Q: The target is a MaoC/PaaZ C-terminal domain-containing protein from Fredinandcohnia.

Target sequence: MQWSEFEIDQELKPLVKPPIEKVHLVQYAGASGDFNLIHTDEETAKNAGLPGVIAHGMLSVGYIGQLLTNLAGNKGFVSNLNVRFTGMVFPGDVVTCRAKVVAKDEVNRTVVFKISSETPEKQVITGDATITFYHE

Starting binder sequence: MLIELKDNGKVAAYAFETEDGALALIPTKKKDKEGKDKVALFKVDEKEDPVLLLLGTLDKGTVTMKAPKEQKKLTISEALEVVESF

Predicted complex (target, then binder):
Amino acid sequence: MQWSEFEIDQELKPLVKPPIEKVHLVQYAGASGDFNLIHTDEETAKNAGLPGVIAHGMLSVGYIGQLLTNLAGNKGFVSNLNVRFTGMVFPGDVVTCRAKVVAKDEVNRTVVFKISSETPEKQVITGDATITFYHE
Amino acid sequence: MLIELKDNGKVAAYAFETEDGALALIPTKKKDKEGKDKVALFKVDEKEDPVLLLLGTLDKGTVTMKAPKEQKKLTISEALEVVESF
Repeated sequence: MQWSEFEIDQELKPLVKPPIEKVHLVQYAGASGDFNLIHTDEETAKNAGLPGVIAHGMLSVGYIGQLLTNLAGNKGFVSNLNVRFTGMVFPGDVVTCRAKVVAKDEVNRTVVFKISSETPEKQVITGDATITFYHE
Repeated sequence: MLIELKDNGKVAAYAFETEDGALALIPTKKKDKEGKDKVALFKVDEKEDPVLLLLGTLDKGTVTMKAPKEQKKLTISEALEVVESF
């Protein structure tokens, strides 16, 4: 999208990911090098006080990265991302990522988004991001 | 799915890709000078070198990332060095 196509308070089309599977958690552990067993071993997760294995938080940040890079296309780049984890993702969960325009700056050609991700049960990530747009 | 990232014909790292085309590699084994985990987000493709999108830190459930100074394709060796030197 072009910088001029964004409007304050606009809610962009959400990114809805396929249900997370345990195999995805194992694959992500391998890719990230984060082998904390709370992500892959049910007994370790339960002994740590969790109801079961959970996805890595950074996996969900990757989904937000996908949403933002799709919004920028070849017209800009994600220049800033600030998020906080607010919940856990379990196998079988569908993660939905959302973006809402909260500010624009014509001089710097930026758009600031309030961003979140959620499962049907709860919010998982909240924060903000900035896309900087190239001159047309 | 896992994508092999090769350097000189040898696997140097792995990336995670979803079926709908989202690609991210987020190496989290390193810490900055303040003890915060270093994080990076890459766009990866089996046929092309990874593209570094964002660099930052993870500390106590908070992730702060910004774009690198230059938006360019990196070899896998260059991408790993960025993570090391970040």

A: All structures and effects on binding here are computed estimates, untested by experiment.

Q: The starting minibinder is the first template, meaning the best design so far. Would its L53→K variant bind the target less well?

A: Yes, it is predicted to bind far less well. Binder L53 only grazes target T69 and V78, but with lysine the model finds no reliable placement for the binder. So light a contact hardly explains that; a charge here may disturb the binder's own packing.

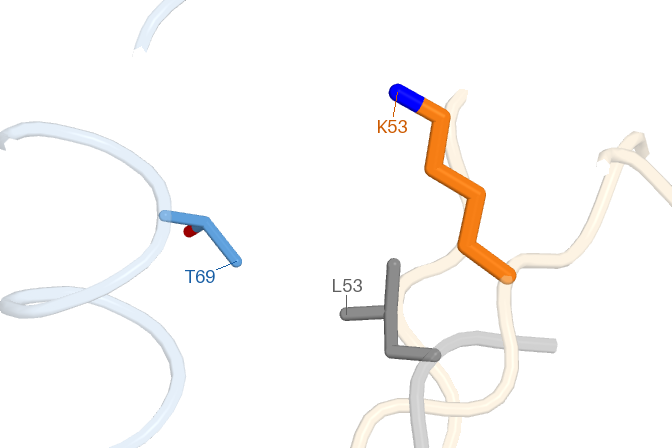
L53→K is laid onto the earlier design's pose near target T69, with the old side chain gray, the new one orange and target residues blue. These views use one predicted model apiece and draw its polar contacts as dashes; only those that persist from model to model count as bonds in the text.

Q: Is binding lost with L41→I/K66→P?

A: Yes, predicted binding declines sharply, and the docking becomes uncertain. In the template, binder L41 brushes target G62 and G65, and binder K66 brushes target S79 and N80. Proline lacks a backbone NH and could distort the strand that pairs with the target, though the isoleucine may share the blame.

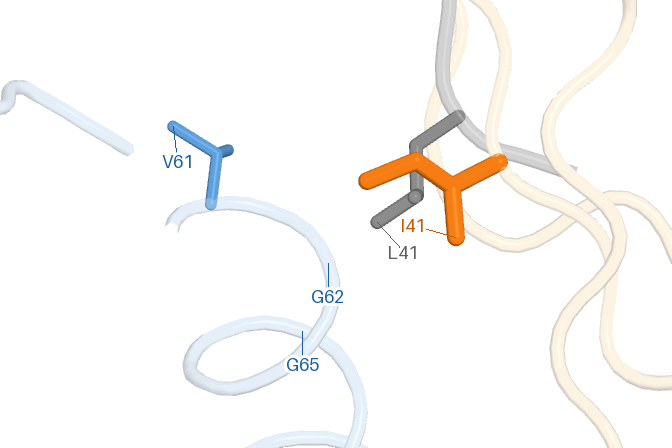
L41→I is shown with target V61, G62 and G65.

Q: Evaluate P27→Q/K30→S: better binder, worse binder, or equivalent?

A: A better binder by prediction, and the new template. Binder P27 just reaches target S32, whereas glutamine hydrogen-bonds to target Y28. Binder Y14 also shifts from target A31 onto target Q27, Y28 and L59. Position 30 has no lasting target contact either way, so the glutamine is the likelier cause, but this variant cannot separate them.

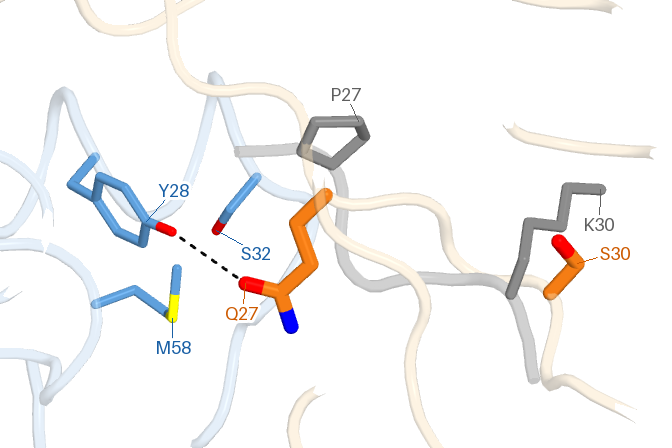
P27→Q/K30→S is shown with target Y28, S32 and M58.

Q: Weaker or stronger: the binder with T62→I?

A: Neither, according to the model, so T62 stays. The threonine skims target V83 and R84, and isoleucine skims only V83. Both are beta-branched and suit a strand, and the extra hydrophobic surface apparently finds little to cover.

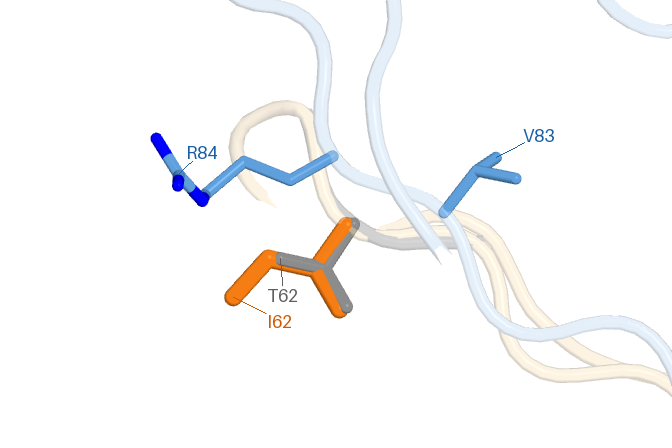
T62→I is shown with target V83 and R84.

Q: Would the E19→R/V63→K variant bind less well than the template?

A: Yes, far less well in the prediction, with no dependable binding arrangement. In the template, binder E19 rests against target N70 and hydrogen-bonds to it through the backbone. Binder V63 pairs its backbone with target V83 and nestles among target M58, V61, V83 and F85. Burying lysine in that hydrophobic patch is probably costly, although the charge reversal at 19 may also matter.

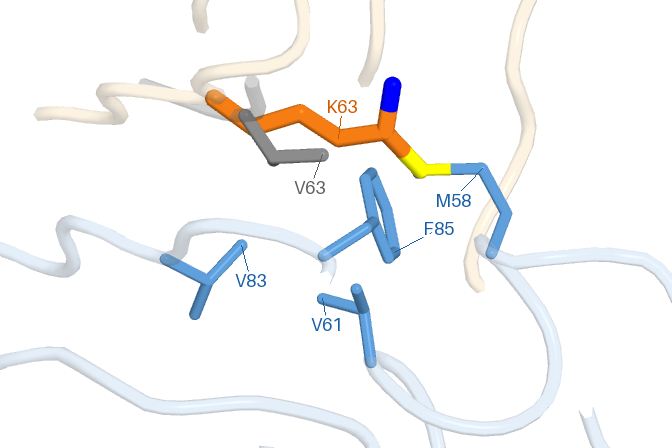
V63→K is shown with target M58, V61, V83 and F85.

Q: Is binding lost with A13→G/L54→G?

A: Yes, modeled binding falls steeply. Binder L54 lies against target V78, S79 and L81, and binder A13 grazes target A31; neither glycine keeps a steady contact. Losing the leucine removes much more surface, but glycines may also loosen both binder strands.

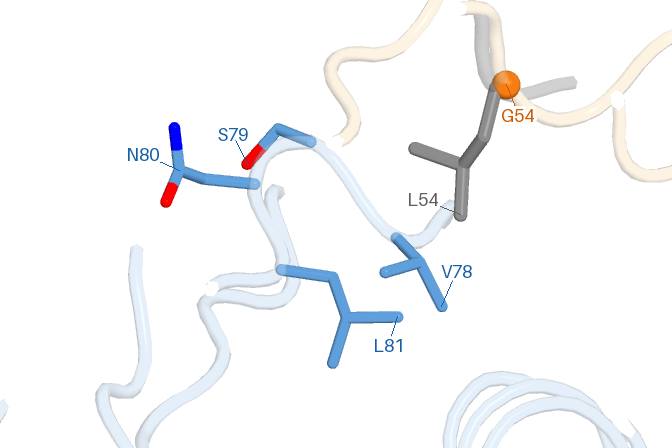
L54→G is shown with target V78, S79, N80 and L81.

Q: Evaluate T64→E: better, worse, or equivalent?

A: Equivalent in the prediction, so the template stands. Either side chain makes only glancing contact with target L81 and N82. Neighbors along a strand point opposite ways, so position 64 probably faces away from the patch that holds binder V63, letting it tolerate a charge. The hydrogen bond from binder Q27 to target Y28 disappears without evident cost.

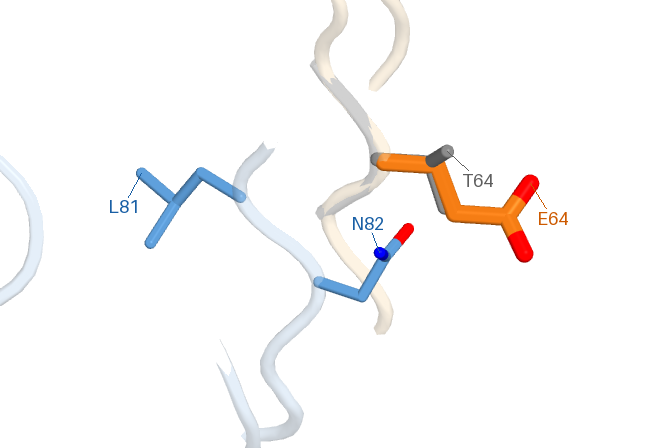
T64→E is shown with target L81 and N82.

Q: Weaker or stronger: the binder with L2→I/L53→V?

A: Neither is predicted, and the mutations are not kept. Binder I2 covers target Q27 and A31 just as leucine does. Binder V53 still brushes target V78, though no longer T69. Set beside the lysine result, this suggests that hydrophobic character matters more at 53 than exact shape.

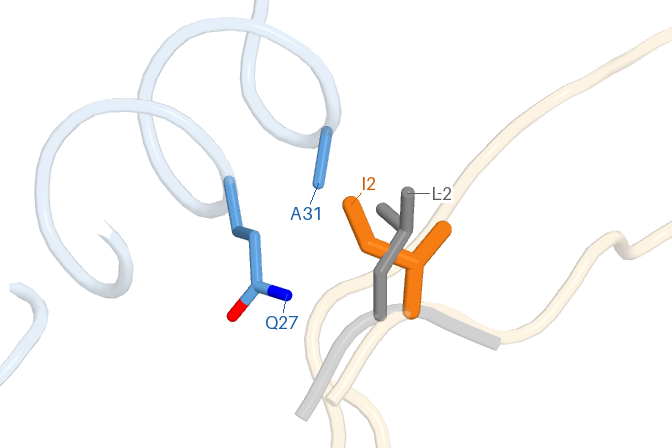
L2→I is shown with target Q27 and A31.

Q: Would the L2→I/Q27→P variant bind less well than the template?

A: Yes, it is expected to bind less well. Proline at binder position 27 sits against target A31 and S32 but cannot make glutamine's hydrogen bond to target Y28. Binder Y14 slips off target Y28 and L59, and binder I2 keeps target Q27 but loses A31. Since the previous variant tolerates L2→I, proline is the likelier culprit.

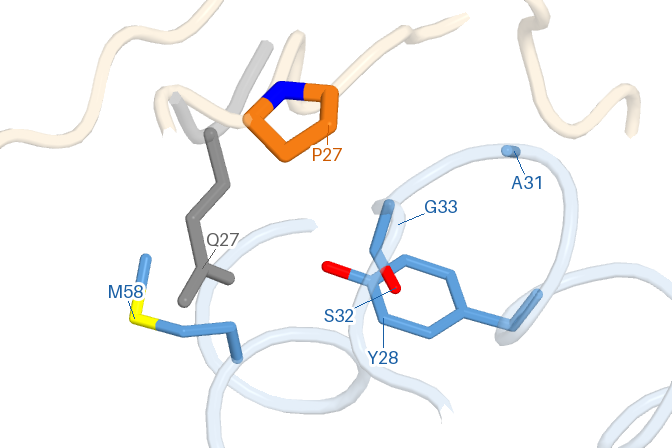
Q27→P is shown with target Y28, A31, S32, G33 and M58.

Q: Is binding lost with L41→F?

A: No, predicted binding improves, and this becomes the template. Binder L41 has no steady target contact in the outgoing template, while phenylalanine reaches target V61 and G62. Glycine leaves an opening on the helix surface that the larger ring plausibly fills. The gain comes despite some lost contacts, including binder L54 with target L81.

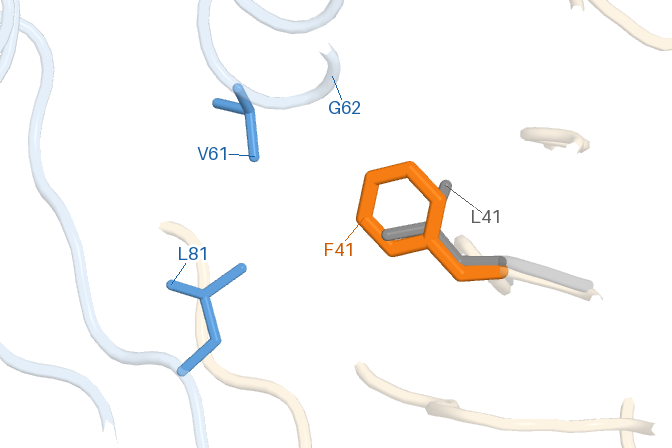
L41→F is shown with target V61, G62 and L81.

Q: Evaluate A13→N/V39→D: better, worse, or equivalent?

A: A much worse binder, as modeled. Binder D39 still touches target M58, as valine does, but presses a carboxylate against a hydrophobic side chain, and binder V63 loses its contact with that methionine. Binder position 13 grazes target A31 before and after. The cost of stripping water from aspartate is a plausible cause, though asparagine could also unsettle its strand.

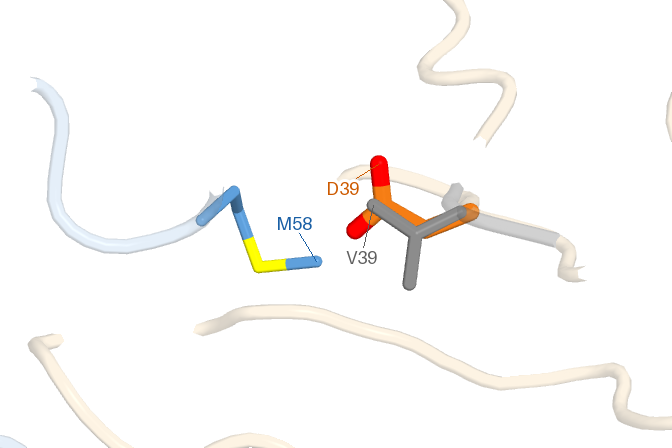
V39→D is shown with target M58.

Q: Weaker or stronger: the binder with S85→N?

A: Neither; predicted binding is about the same, and S85 stays. This position in the binder's helix makes no lasting target contact with either small polar residue. Minor contact shifts elsewhere have no apparent net effect.

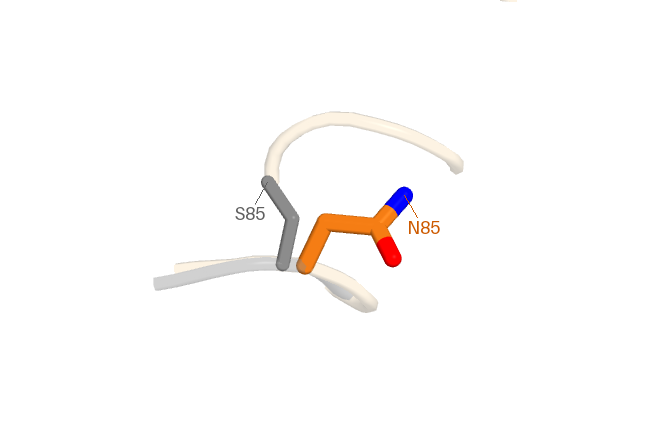
S85→N is shown, with no target residue close enough to draw.

Q: Would the F16→L/L54→H variant bind less well than the template?

A: Yes, the model has it binding far less well. At binder position 16, leucine keeps target G62 and Y63 and adds Q66, but gives up the ring's contact with target L59. Binder H54 touches target V78 and hydrogen-bonds to its backbone, but loses target S79. The new bond seemingly cannot offset a poorer hydrophobic fit, though either mutation could be responsible.

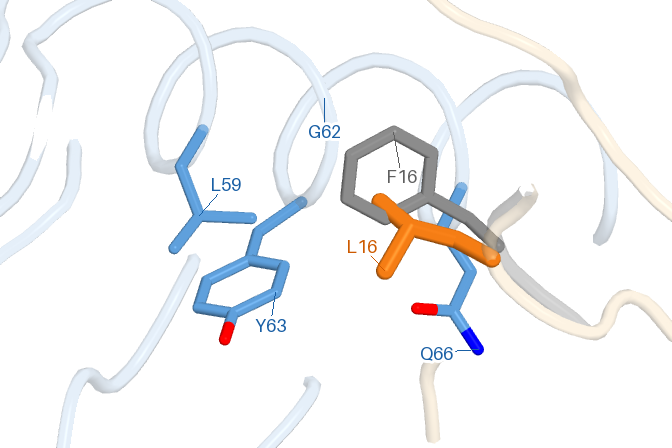
F16→L is shown with target L59, G62, Y63 and Q66.

Q: Is binding lost with Y14→I?

A: No, it is predicted to strengthen, making this the template. Isoleucine retains tyrosine's contacts with target Q27, Y28 and A31 but not L59. Binder L2 leaves target A31 and settles against target H24, Q27 and L59. The smaller, strand-friendly side chain may make room for L2 to fit more closely.

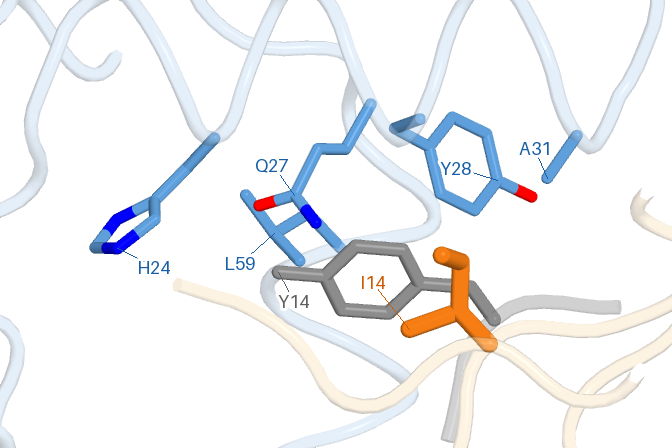
Y14→I is shown with target H24, Q27, Y28, A31 and L59.

Q: Evaluate Q27→P on its own: better, worse, or equivalent?

A: Worse, by prediction. Both residues touch target S32, but proline gives up the hydrogen bond to target Y28, and binder F16 loses target Q66. This isolates a preference for glutamine over proline. Because the T64→E variant drops the same bond harmlessly, proline's strain on the binder strand may be part of the reason.

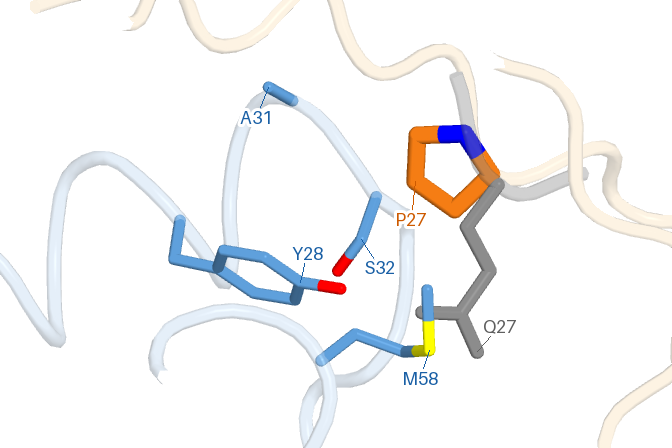
Q27→P is shown with target Y28, A31, S32 and M58.

Q: Weaker or stronger: the binder with S30→F?

A: Weaker in the model. Neither residue at this binder loop position holds a target contact, yet binder L2 loses target H24 and L59, and binder V11 loses target A31. The effect looks indirect, and the contacts do not show how it arises.

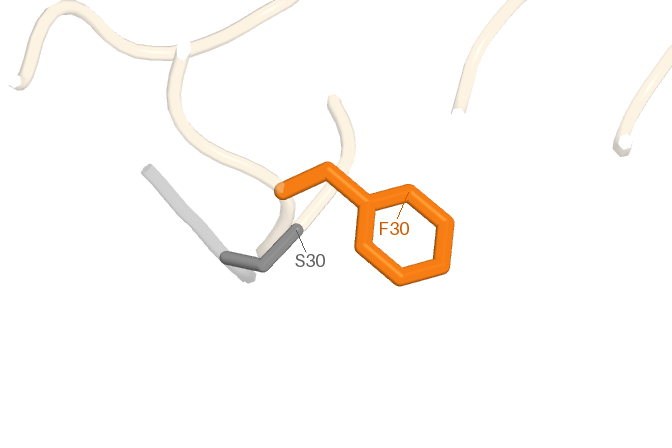
S30→F is shown, with no target residue near enough to include.

Q: Would the A22→N/F41→L variant bind less well than the template?

A: Yes, predicted binding is far weaker. Binder L41 touches target G65 instead of V61 and G62, undoing the ring's fit. Binder F16 also loses target L59, and binder E19 loses its backbone hydrogen bond to target N70. Position 22 stays clear of the target, but the drop exceeds the earlier gain from phenylalanine, so asparagine may add harm through the binder's fold.

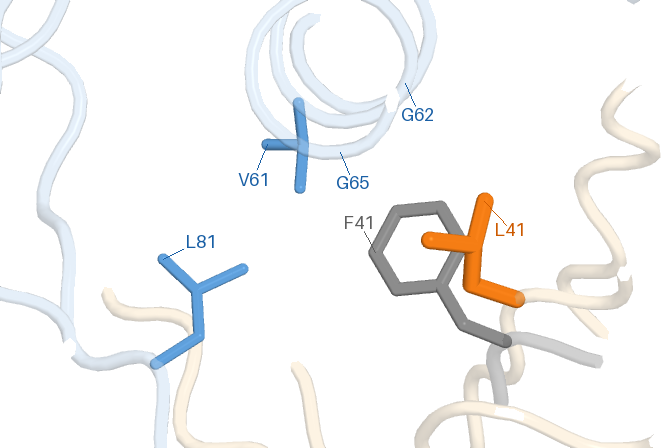
F41→L is shown with target V61, G62, G65 and L81.

Q: Is binding lost with D7→Y/P50→L?

A: No, the model predicts a gain, and both mutations are kept. Neither binder position has a steady target contact before or after, and a few contacts vanish elsewhere, including binder I14 with target Q27. The interface therefore does not explain the result. Either mutation might steady the binder's own strands.

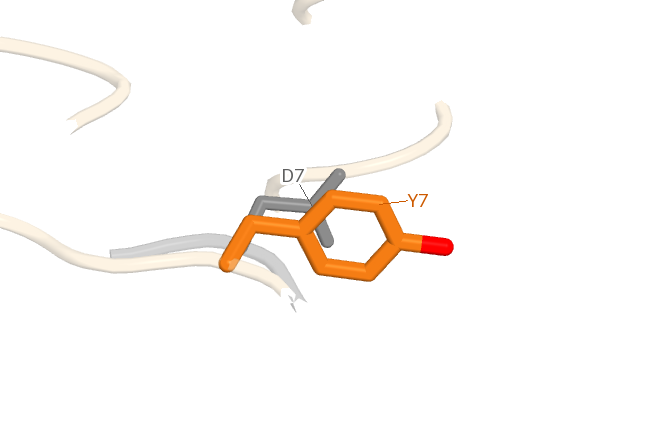
D7→Y/P50→L is viewed at position 7, with no target residue close enough to draw.

Q: Which design is best overall?

A: That last variant, which carries D7→Y/Y14→I/P27→Q/K30→S/L41→F/P50→L. It is predicted to bind far better than the starting design, with a confidently modeled interface.

Final binder sequence: MLIELKYNGKVAAIAFETEDGALALIQTKSKDKEGKDKVAFFKVDEKEDLVLLLLGTLDKGTVTMKAPKEQKKLTISEALEVVESF

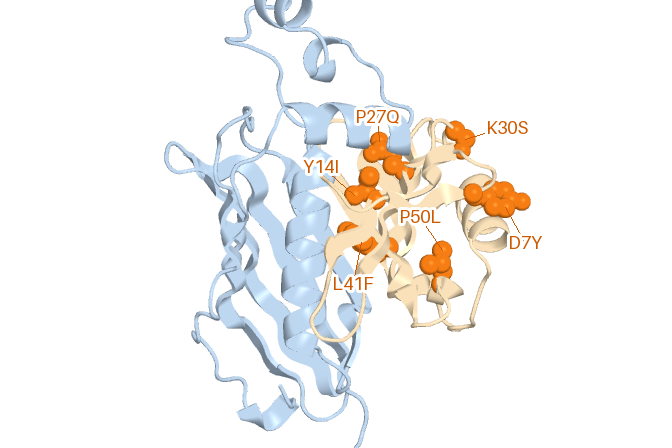
The whole final complex has the target in pale blue, the binder in pale orange and the side chains that differ from the start as orange spheres.

Q: What does this target want from a binder?

A: The predictions favor backbone pairing along its strand edge, with hydrophobic cover over the adjoining helices. Binder G61, V63, M65 and A67 pair with target F85, V83, L81 and S79, respectively. Next to them, binder V39, L58 and V63 gather around target M58, and binder L54 covers target V78 through L81. These sites appear to suit aliphatic side chains, as does binder position 53.

Over the helices, the predictions favor phenylalanine at binder 41, against target V61 and G62, and isoleucine over tyrosine at 14, against target Y28 and A31. Binder L2 and F16 share target L59, though the case for F16 rests on a double mutation. Glutamine at binder 27 offers target Y28 a hydrogen bond. Binder positions 62, 64 and 85 tolerate the changes tried.

The predictions argue against lysine at binder 53, proline at 27 and phenylalanine at 30. Less certainly, since these come in pairs, they disfavor charges at 39 and 63, glycine or histidine at 54, and proline at 66 in the pairing strand.